Client: The target is a general stress protein from Chloroflexota with an FMN-binding split barrel domain. How does a small helical binder cover its oily, aromatic surface while satisfying the charges and backbone groups mixed in with it?

Target: MVTNKSITDFLFKVHIAILSIGRKDNSPHSTPVWYQYESDYTVWFLASKGTQKSKLLEIGKAVSLVVQTESDPYQYASIEGHITNISEGDMEKDLRPIAKRYLGEEGGDEFVASFEEWNSSRYTVAIDKIMTMGISDD

Starting minibinder: MSRLTPEQREVLERLVVKYAAPDELQEDLRKLLKSKDPEDELKFVEKYRPFVDYIKRQYEAQIGVKVTDEQLIEMIRQLQ

Predicted complex (target, then binder):
Amino acid sequence: MVTNKSITDFLFKVHIAILSIGRKDNSPHSTPVWYQYESDYTVWFLASKGTQKSKLLEIGKAVSLVVQTESDPYQYASIEGHITNISEGDMEKDLRPIAKRYLGEEGGDEFVASFEEWNSSRYTVAIDKIMTMGISDD
Amino acid sequence: MSRLTPEQREVLERLVVKYAAPDELQEDLRKLLKSKDPEDELKFVEKYRPFVDYIKRQYEAQIGVKVTDEQLIEMIRQLQ
């Protein structure tokens, strides 16, 4: 399975992802998350311990993430995957880089500095399928 | 009592939606927006000073008007 460069370029850009986690006999739990696409065809995100995300997620759990542009031109990528790793979130290795990605270098550093304690896990998703709309194949 | 203009609303919505994704921030923001207790506003601003300051800087850069912490929170309440 070969990932198109235009698709990977889109995923490397900053977007808010909508994470959806299926539930037995209920609608999926869906929330926005900061995400990071990695060149090894994974995405990861952080989630605080004690949240519904943390209760529903386990190794092997199927999830989806949708990322889209918020103005013209309209584009989206729908990612289907499953959790392959859950690790203790690290302020320096995980939070700072992703906060800098979303808030800029200074904003990210200030955001990390605002926490005396930070209690999250890092979730890694292996990508099973990507469907897109409006993203160039060239 | 001033209402946000369409331009002010659009800019603020983009900033808040894009940058208020972390779980703790989302939960605390939801609590703040449902509360009228002044202490809750103070706690939020103190805890999330970098976020509040970042949104203010971006808003001021795009709209050209400086706002206080209290004005920013009131403007965010208007987005509901």

Consultant: We can compare variants, each against the best design so far, called the parent. All structures and binding effects here are computed, not measured.

Client: The first round makes Ala21Phe and Arg57Ser in the binder. Ala21, in a loop, rests on target Val33 and Trp34; Arg57, on helix 4, pairs with target Glu110. With only these differences, does binding stay the same?

Consultant: No, it is predicted to decrease. No reliable pose emerges, so a lost salt bridge is only a possible reason, and neither change can be singled out.

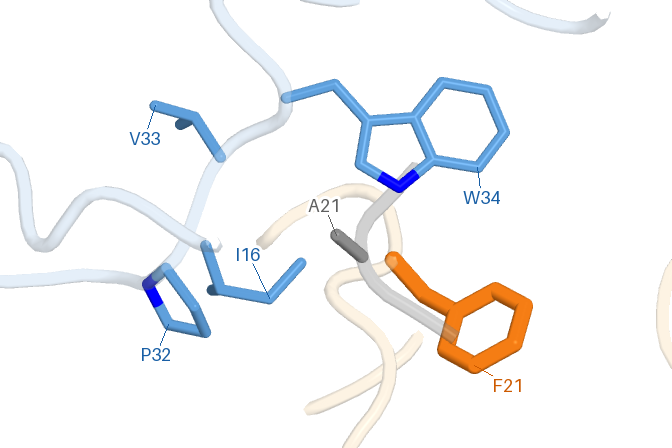
Ala21Phe beside target Ile16, Pro32, Val33 and Trp34, with the old side chain gray, the new one orange and target residues blue. Here and below, any dashes link polar atoms that lie close in one sampled model; the text goes by what most predictions agree on, which may be fewer bonds.

Client: Rate Pro50Asn with Arg57Asn as positive, negative or null. Pro50, on helix 4, lies against target Glu110, Phe111 and Ser114, and Arg57 has its salt bridge.

Consultant: Negative for predicted affinity. The placement is uncertain, but asparagine plausibly replaces neither proline's nonpolar ring nor arginine's charge.

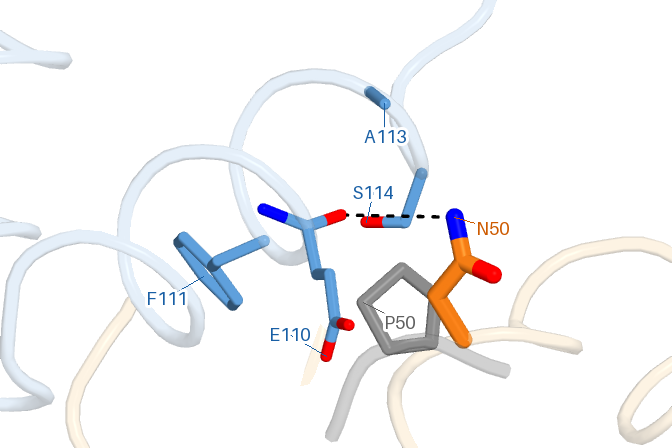
Pro50Asn beside target Glu110, Phe111 and Ser114.

Client: Would Lys18Ile with Tyr54Ser hold the target more firmly? Lys18, on helix 1, touches target Ile16 and hydrogen-bonds through its backbone to target Trp34. Tyr54, on helix 4, grazes target Leu103.

Consultant: No, less firmly, by prediction. Without a dependable pose, the contacts cannot say why.

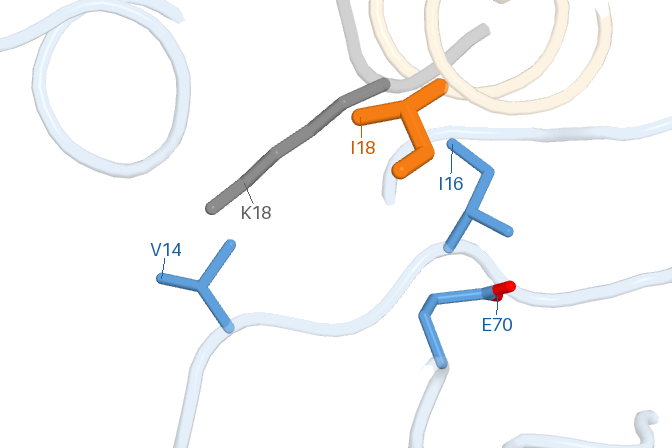
Lys18Ile near target Val14, Ile16 and Glu70.

Client: In what direction, if any, does Glu24Asp move binding? Glu24, on helix 2, leans on target Phe115.

Consultant: Downward, as computed, with the new contacts unresolved. Aspartate keeps the charge but is one methylene shorter, which suggests that reach matters here.

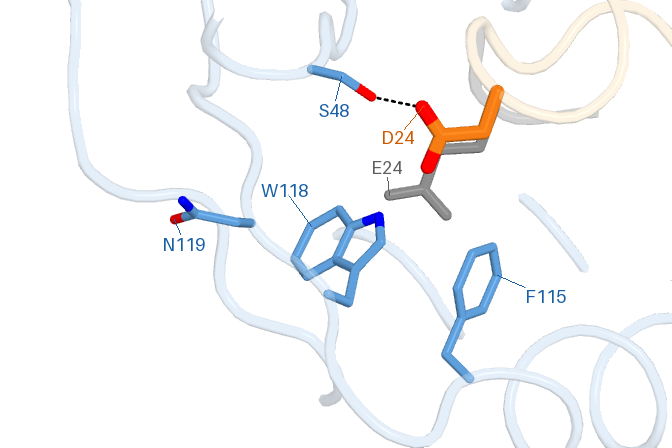
Glu24Asp near target Ser48, Phe115 and Trp118.

Client: Does Asp23Gln cost anything? Asp23, on helix 2, sits against target Ser48 and Thr51, hydrogen-bonds to that serine's backbone and forms a salt bridge with target Lys53.

Consultant: Yes, predicted binding is lost. The geometry is uncertain, but glutamine is longer and neutral, so it probably fits poorly and cannot keep the salt bridge.

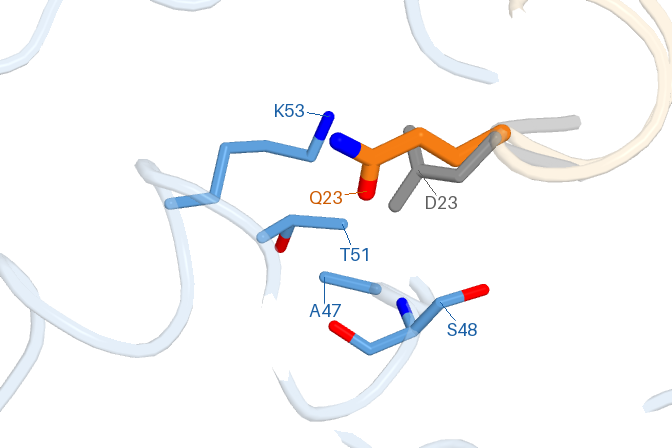
Asp23Gln, laid onto the parent's pose, near target Ser48, Thr51 and Lys53.

Client: Suppose Tyr19Gln and Pro50Ile are the only differences. Tyr19, on helix 1, meets target Tyr102 and Leu103, and Pro50 meets the target helix carrying Phe111. Is binding unchanged?

Consultant: No, it is expected to fall. There is no trustworthy pose, though removing either ring could loosen the nonpolar packing.

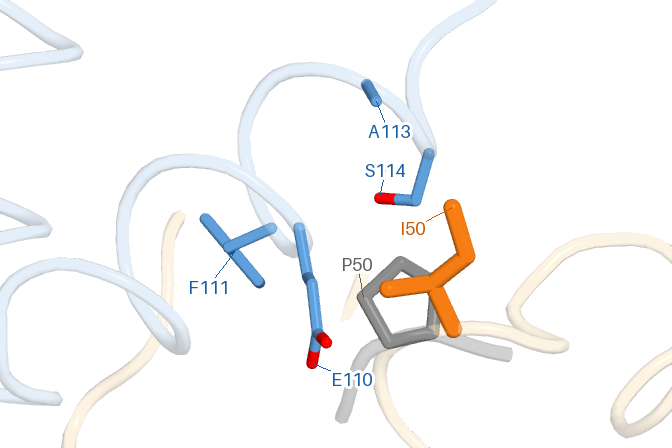
Pro50Ile beside target Glu110, Phe111 and Ser114.

Client: How do you rate Leu42Glu? Leu42, on helix 3, has no lasting contact with the target.

Consultant: Null for predicted affinity. Glutamate makes no lasting contact either, which probably explains it. The starting design remains the parent.

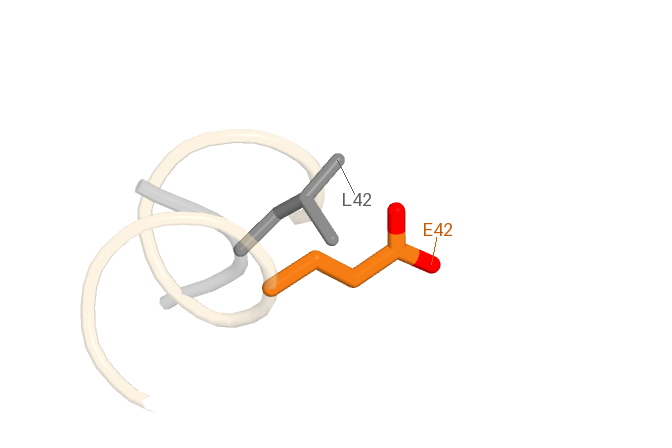
Leu42Glu, with no target residue close enough to draw.

Client: Would Leu25Val with Tyr54Arg give a firmer hold? Leu25, on helix 2, only brushes target Phe111, as Tyr54 does target Leu103.

Consultant: Yes, a far firmer one in the predictions, and this becomes the parent. Val25 settles against target Phe111, while Arg54 lies along target Leu103 and hydrogen-bonds to its backbone. Binder Val17 and Ala21 gain target Pro32, and binder Tyr48 gains target Phe111, though Ala21 leaves target Trp34. A smaller side chain may allow closer seating while arginine adds a polar anchor, but their contributions cannot be separated.

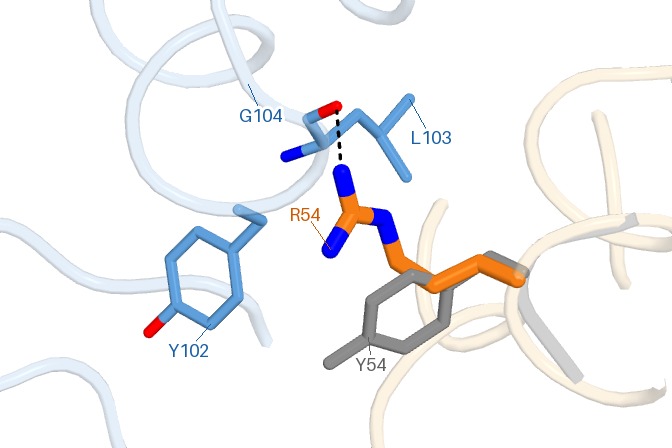
Tyr54Arg near target Tyr102, Leu103 and Gly104, with the old binder laid onto the new pose.

Client: Which way, if any, does Tyr19Pro move binding? In this parent, Tyr19 just skims target Trp34, Tyr102 and Leu103.

Consultant: Steeply downward, by prediction, with no settled pose. Proline lacks the backbone NH that a helix uses for hydrogen bonding, so it may distort helix 1.

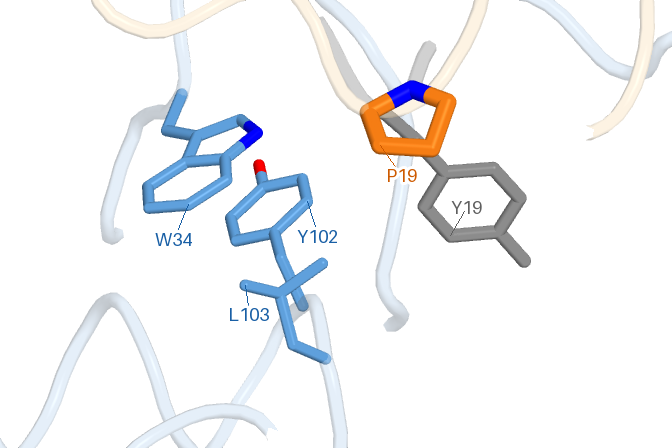
Tyr19Pro beside target Trp34, Tyr102 and Leu103.

Client: Is there a cost to Arg3Glu with Arg54Gln? Arg3 is in a loop with no steady target contact; Arg54 holds target Leu103.

Consultant: No, computed binding improves, and both changes carry forward. Glu3 stays unengaged, while Gln54 hydrogen-bonds to the backbone of target Tyr102. Binder Lys18 gains target His15, Ile16 and Glu70, and binder Phe51 loses packing against target Trp34, Leu103 and Phe111. A neutral amide seems sufficient for bonding to this backbone, but the gain could also involve Glu3 or the altered overall charge.

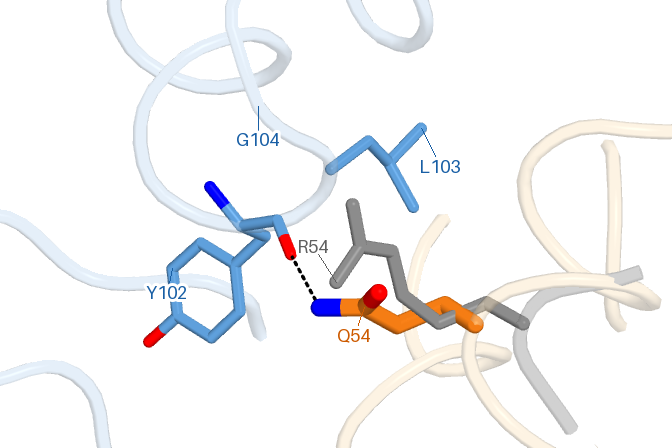
Arg54Gln beside target Tyr102, Leu103 and Gly104.

Client: If Asp23Glu and Gln62Glu are the only differences, does binding stay level? Asp23 still engages target Ser48, Thr51 and Lys53; Gln62, on helix 4, hardly reaches target Glu70 and Ser71.

Consultant: No, it is predicted to drop sharply, and the pose is unclear. Glu23 may be too long for the site despite its charge, or Glu62 may repel target Glu70.

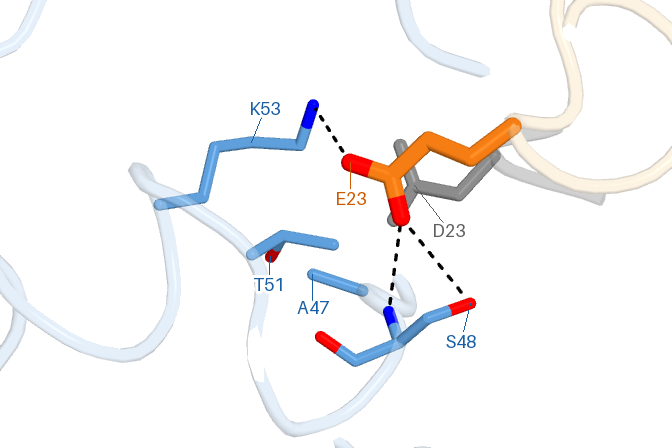
Asp23Glu near target Ser48, Thr51 and Lys53.

Client: Rate Asp23Gln alone on this parent, where the aspartate has those same partners.

Consultant: Strongly negative for modelled affinity, again without a credible pose. Since this change hurts in both parents, the short carboxylate itself probably matters.

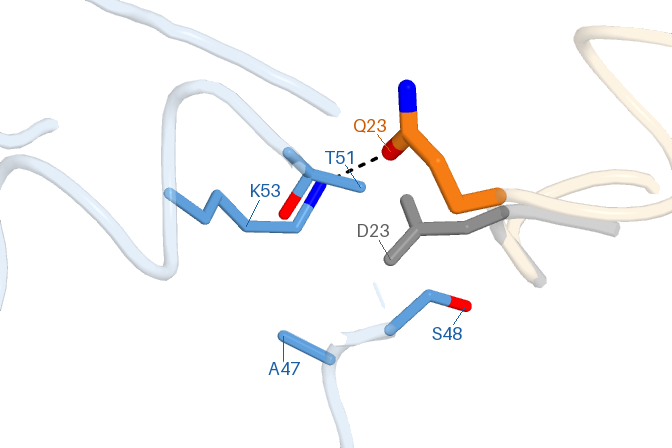
Asp23Gln beside target Ala47, Ser48, Thr51 and Lys53.

Client: Would Asp23Leu with Tyr48Phe grip more firmly? Asp23 has its polar network, and Tyr48, in a binder loop, rests on target Phe111.

Consultant: No, far less firmly, as computed. The new contacts are unknown. Leucine's side chain can form neither the hydrogen bond nor the salt bridge, making it the likelier cause, although Tyr48Phe is not isolated.

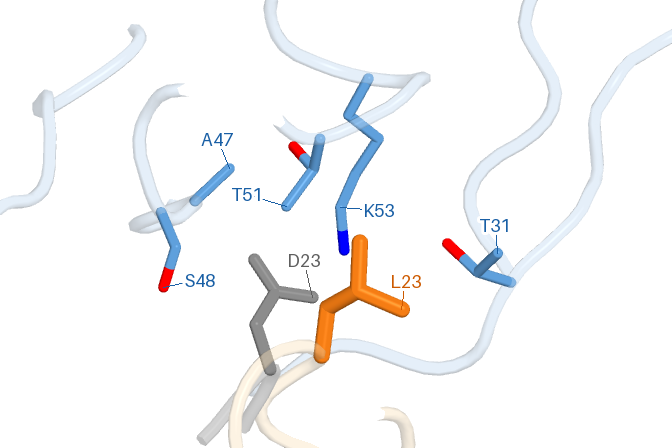
Asp23Leu near target Ser48, Thr51 and Lys53.

Client: Where do Arg14His and Pro22Phe take binding? Arg14, on helix 1, touches target Ile16 and Glu70; Pro22, in a loop, nestles against target Trp34 and Phe111.

Consultant: Far downward, in the predictions. Phe22 keeps proline's partners and adds target Leu95, but His14 loses steady contact, and binder Lys18 stops packing against target Val14, His15 and Glu70. New contacts elsewhere apparently fail to make up for those losses on helix 1.

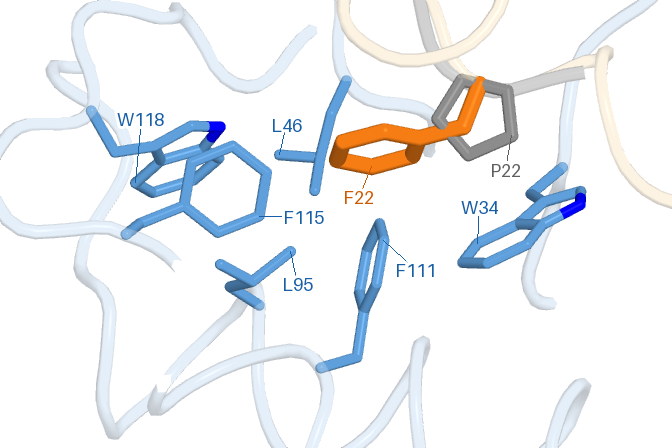
Pro22Phe among target Trp34, Leu95, Phe111 and Phe115.

Client: Do Arg14Asn and Ala21Val cost us anything? Arg14 has those same contacts, and Ala21 sits on target Pro32 and Val33.

Consultant: Yes, a great deal of predicted binding. Val21 adds target Ile16 and Trp34, but Asn14 disengages, the pose shifts, and binder Val17 and Lys18 lose contacts. This round and the previous one both remove Arg14, which suggests that its reach or charge matters without proving it.

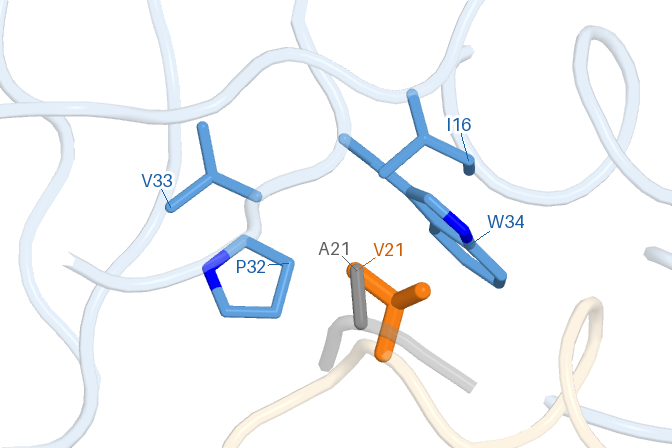
Ala21Val beside target Ile16, Pro32, Val33 and Trp34.

Client: With only Lys18Leu and Pro22Tyr, does binding remain the same? Lys18 now touches target Val14, His15, Ile16 and Tyr102, pairs with target Glu70 and bonds to target Trp34. Pro22 meets target Trp34 and Phe111.

Consultant: No, a large decrease is predicted. Leu18 keeps the backbone bond and touches target Tyr102 and Leu103, but the salt bridge goes. Tyr22 adds target Leu95 and Phe115 and hydrogen-bonds to target Trp118. The binder shifts, and its Asp23 loses target Thr51. The lost charge, or a bulky ring displacing the binder, could be responsible.

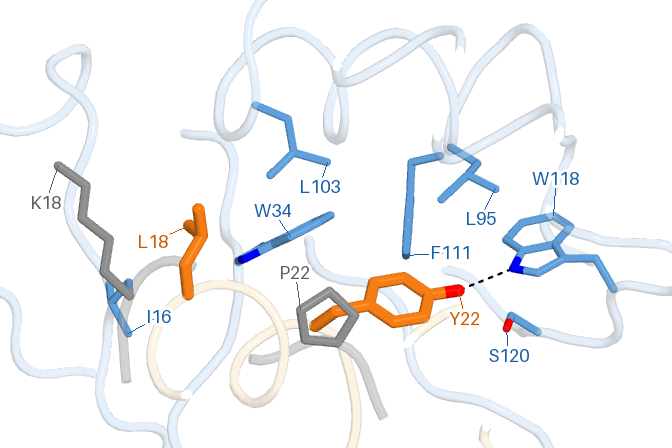
Lys18Leu and Pro22Tyr among target Ile16, Trp34, Leu103, Phe111 and Trp118.

Client: Is Phe51Val positive, negative or null? Phe51, on helix 4, makes only glancing contact with target Leu103.

Consultant: Strongly positive for predicted affinity, so this is the new parent. Val51 fits against target Leu103 and Phe111. Binder Lys47 and Tyr48 gain target Phe115, and binder Gln54 gains target Leu103, though binder Lys18 leaves target Tyr102. The compact side chain probably lets the surfaces close together where the ring holds them apart.

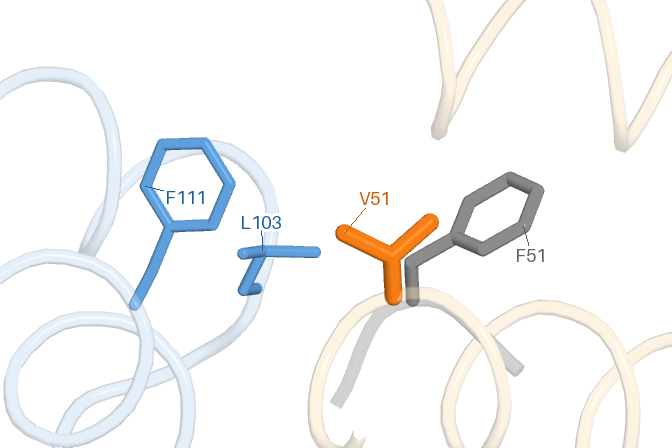
Phe51Val beside target Leu103 and Phe111.

Client: Would Lys18Arg with Tyr19Phe hold on more firmly? Lys18 engages target Val14, Ile16, Trp34 and Glu70; Tyr19 skims target Trp34, Tyr102 and Leu103.

Consultant: No, about as firmly, by prediction, so the parent stays. Phe19 skims the same residues, and Arg18 keeps only the backbone bond to target Trp34. Binder Gln54 moves its hydrogen bond to the backbone of target Leu103. The lysine's salt bridge therefore seems dispensable in this setting.

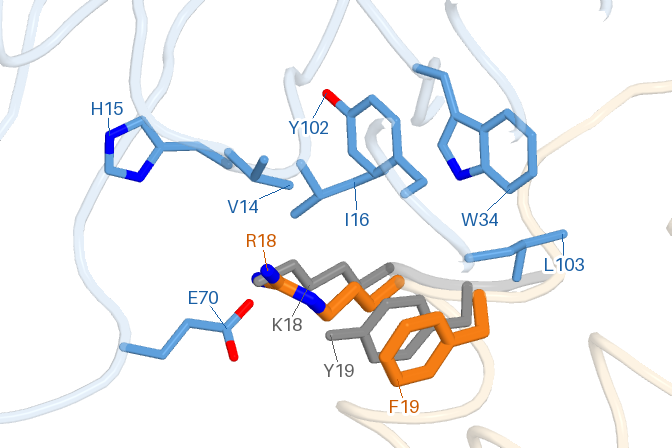
Lys18Arg and Tyr19Phe near target Val14, Trp34, Glu70 and Tyr102.

Client: In what direction, if any, does Ala21Phe alone move binding? Ala21 still rests on target Pro32 and Val33.

Consultant: None; computed binding stays put, and so does the parent. Phe21 touches only target Pro32, apparently tolerated without adding anything. That points toward Arg57Ser as the trouble in the first round, though the parents differ.

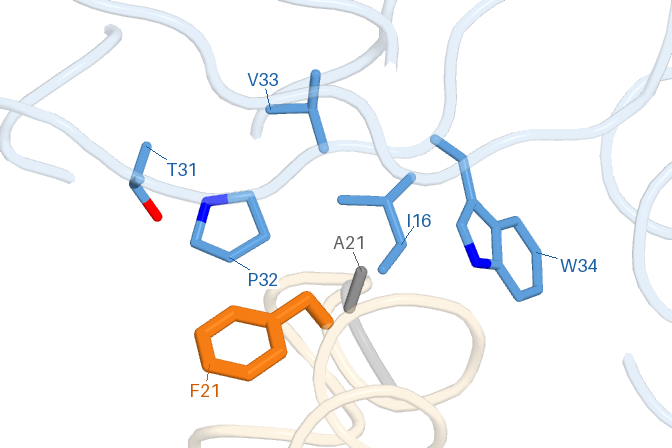
Ala21Phe near target Ile16, Pro32, Val33 and Trp34.

Client: Which design comes out best overall?

Consultant: The one carrying Arg3Glu, Leu25Val, Phe51Val and Tyr54Gln, with glutamine arriving by way of arginine. Its interface is confidently modelled, and its predicted binding is far better than the start's.

Best design: MSELTPEQREVLERLVVKYAAPDEVQEDLRKLLKSKDPEDELKFVEKYRPVVDQIKRQYEAQIGVKVTDEQLIEMIRQLQ

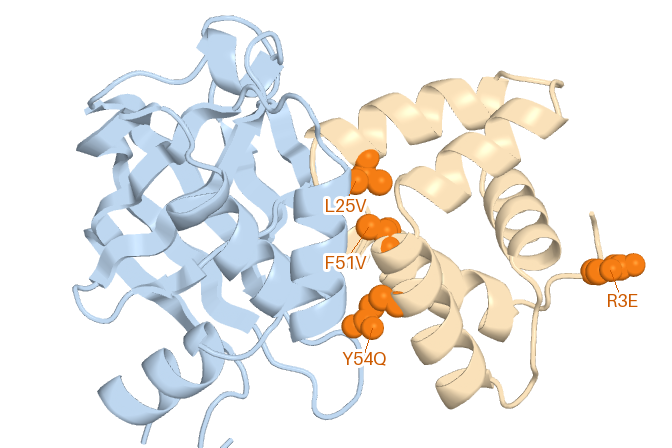
The whole complex, with the target pale blue, the binder pale orange and side chains that differ from the start as orange spheres.

Client: So what does this target want from a binder?

Consultant: The predictions favor compact nonpolar side chains against target Leu103 and Phe111. Binder Val51 is the clearest case, with Val25, Pro22 and Pro50 around it. They also favor acids of particular lengths: binder Asp23 for target Ser48 and Lys53, and binder Glu24, which in the best design hydrogen-bonds to target Ser48, Trp118 and Ser120.

Less certainly, because the changes come paired, they favor a hydrogen-bond donor such as glutamine at binder position 54, facing the target backbone, and long basic residues at binder positions 14 and 18, near target Glu70.

They argue against replacing binder Asp23, shortening Glu24 or putting proline at position 19, and probably against large rings at position 22. Extra contacts at one side chain are a poor guide if the rest of the interface loosens.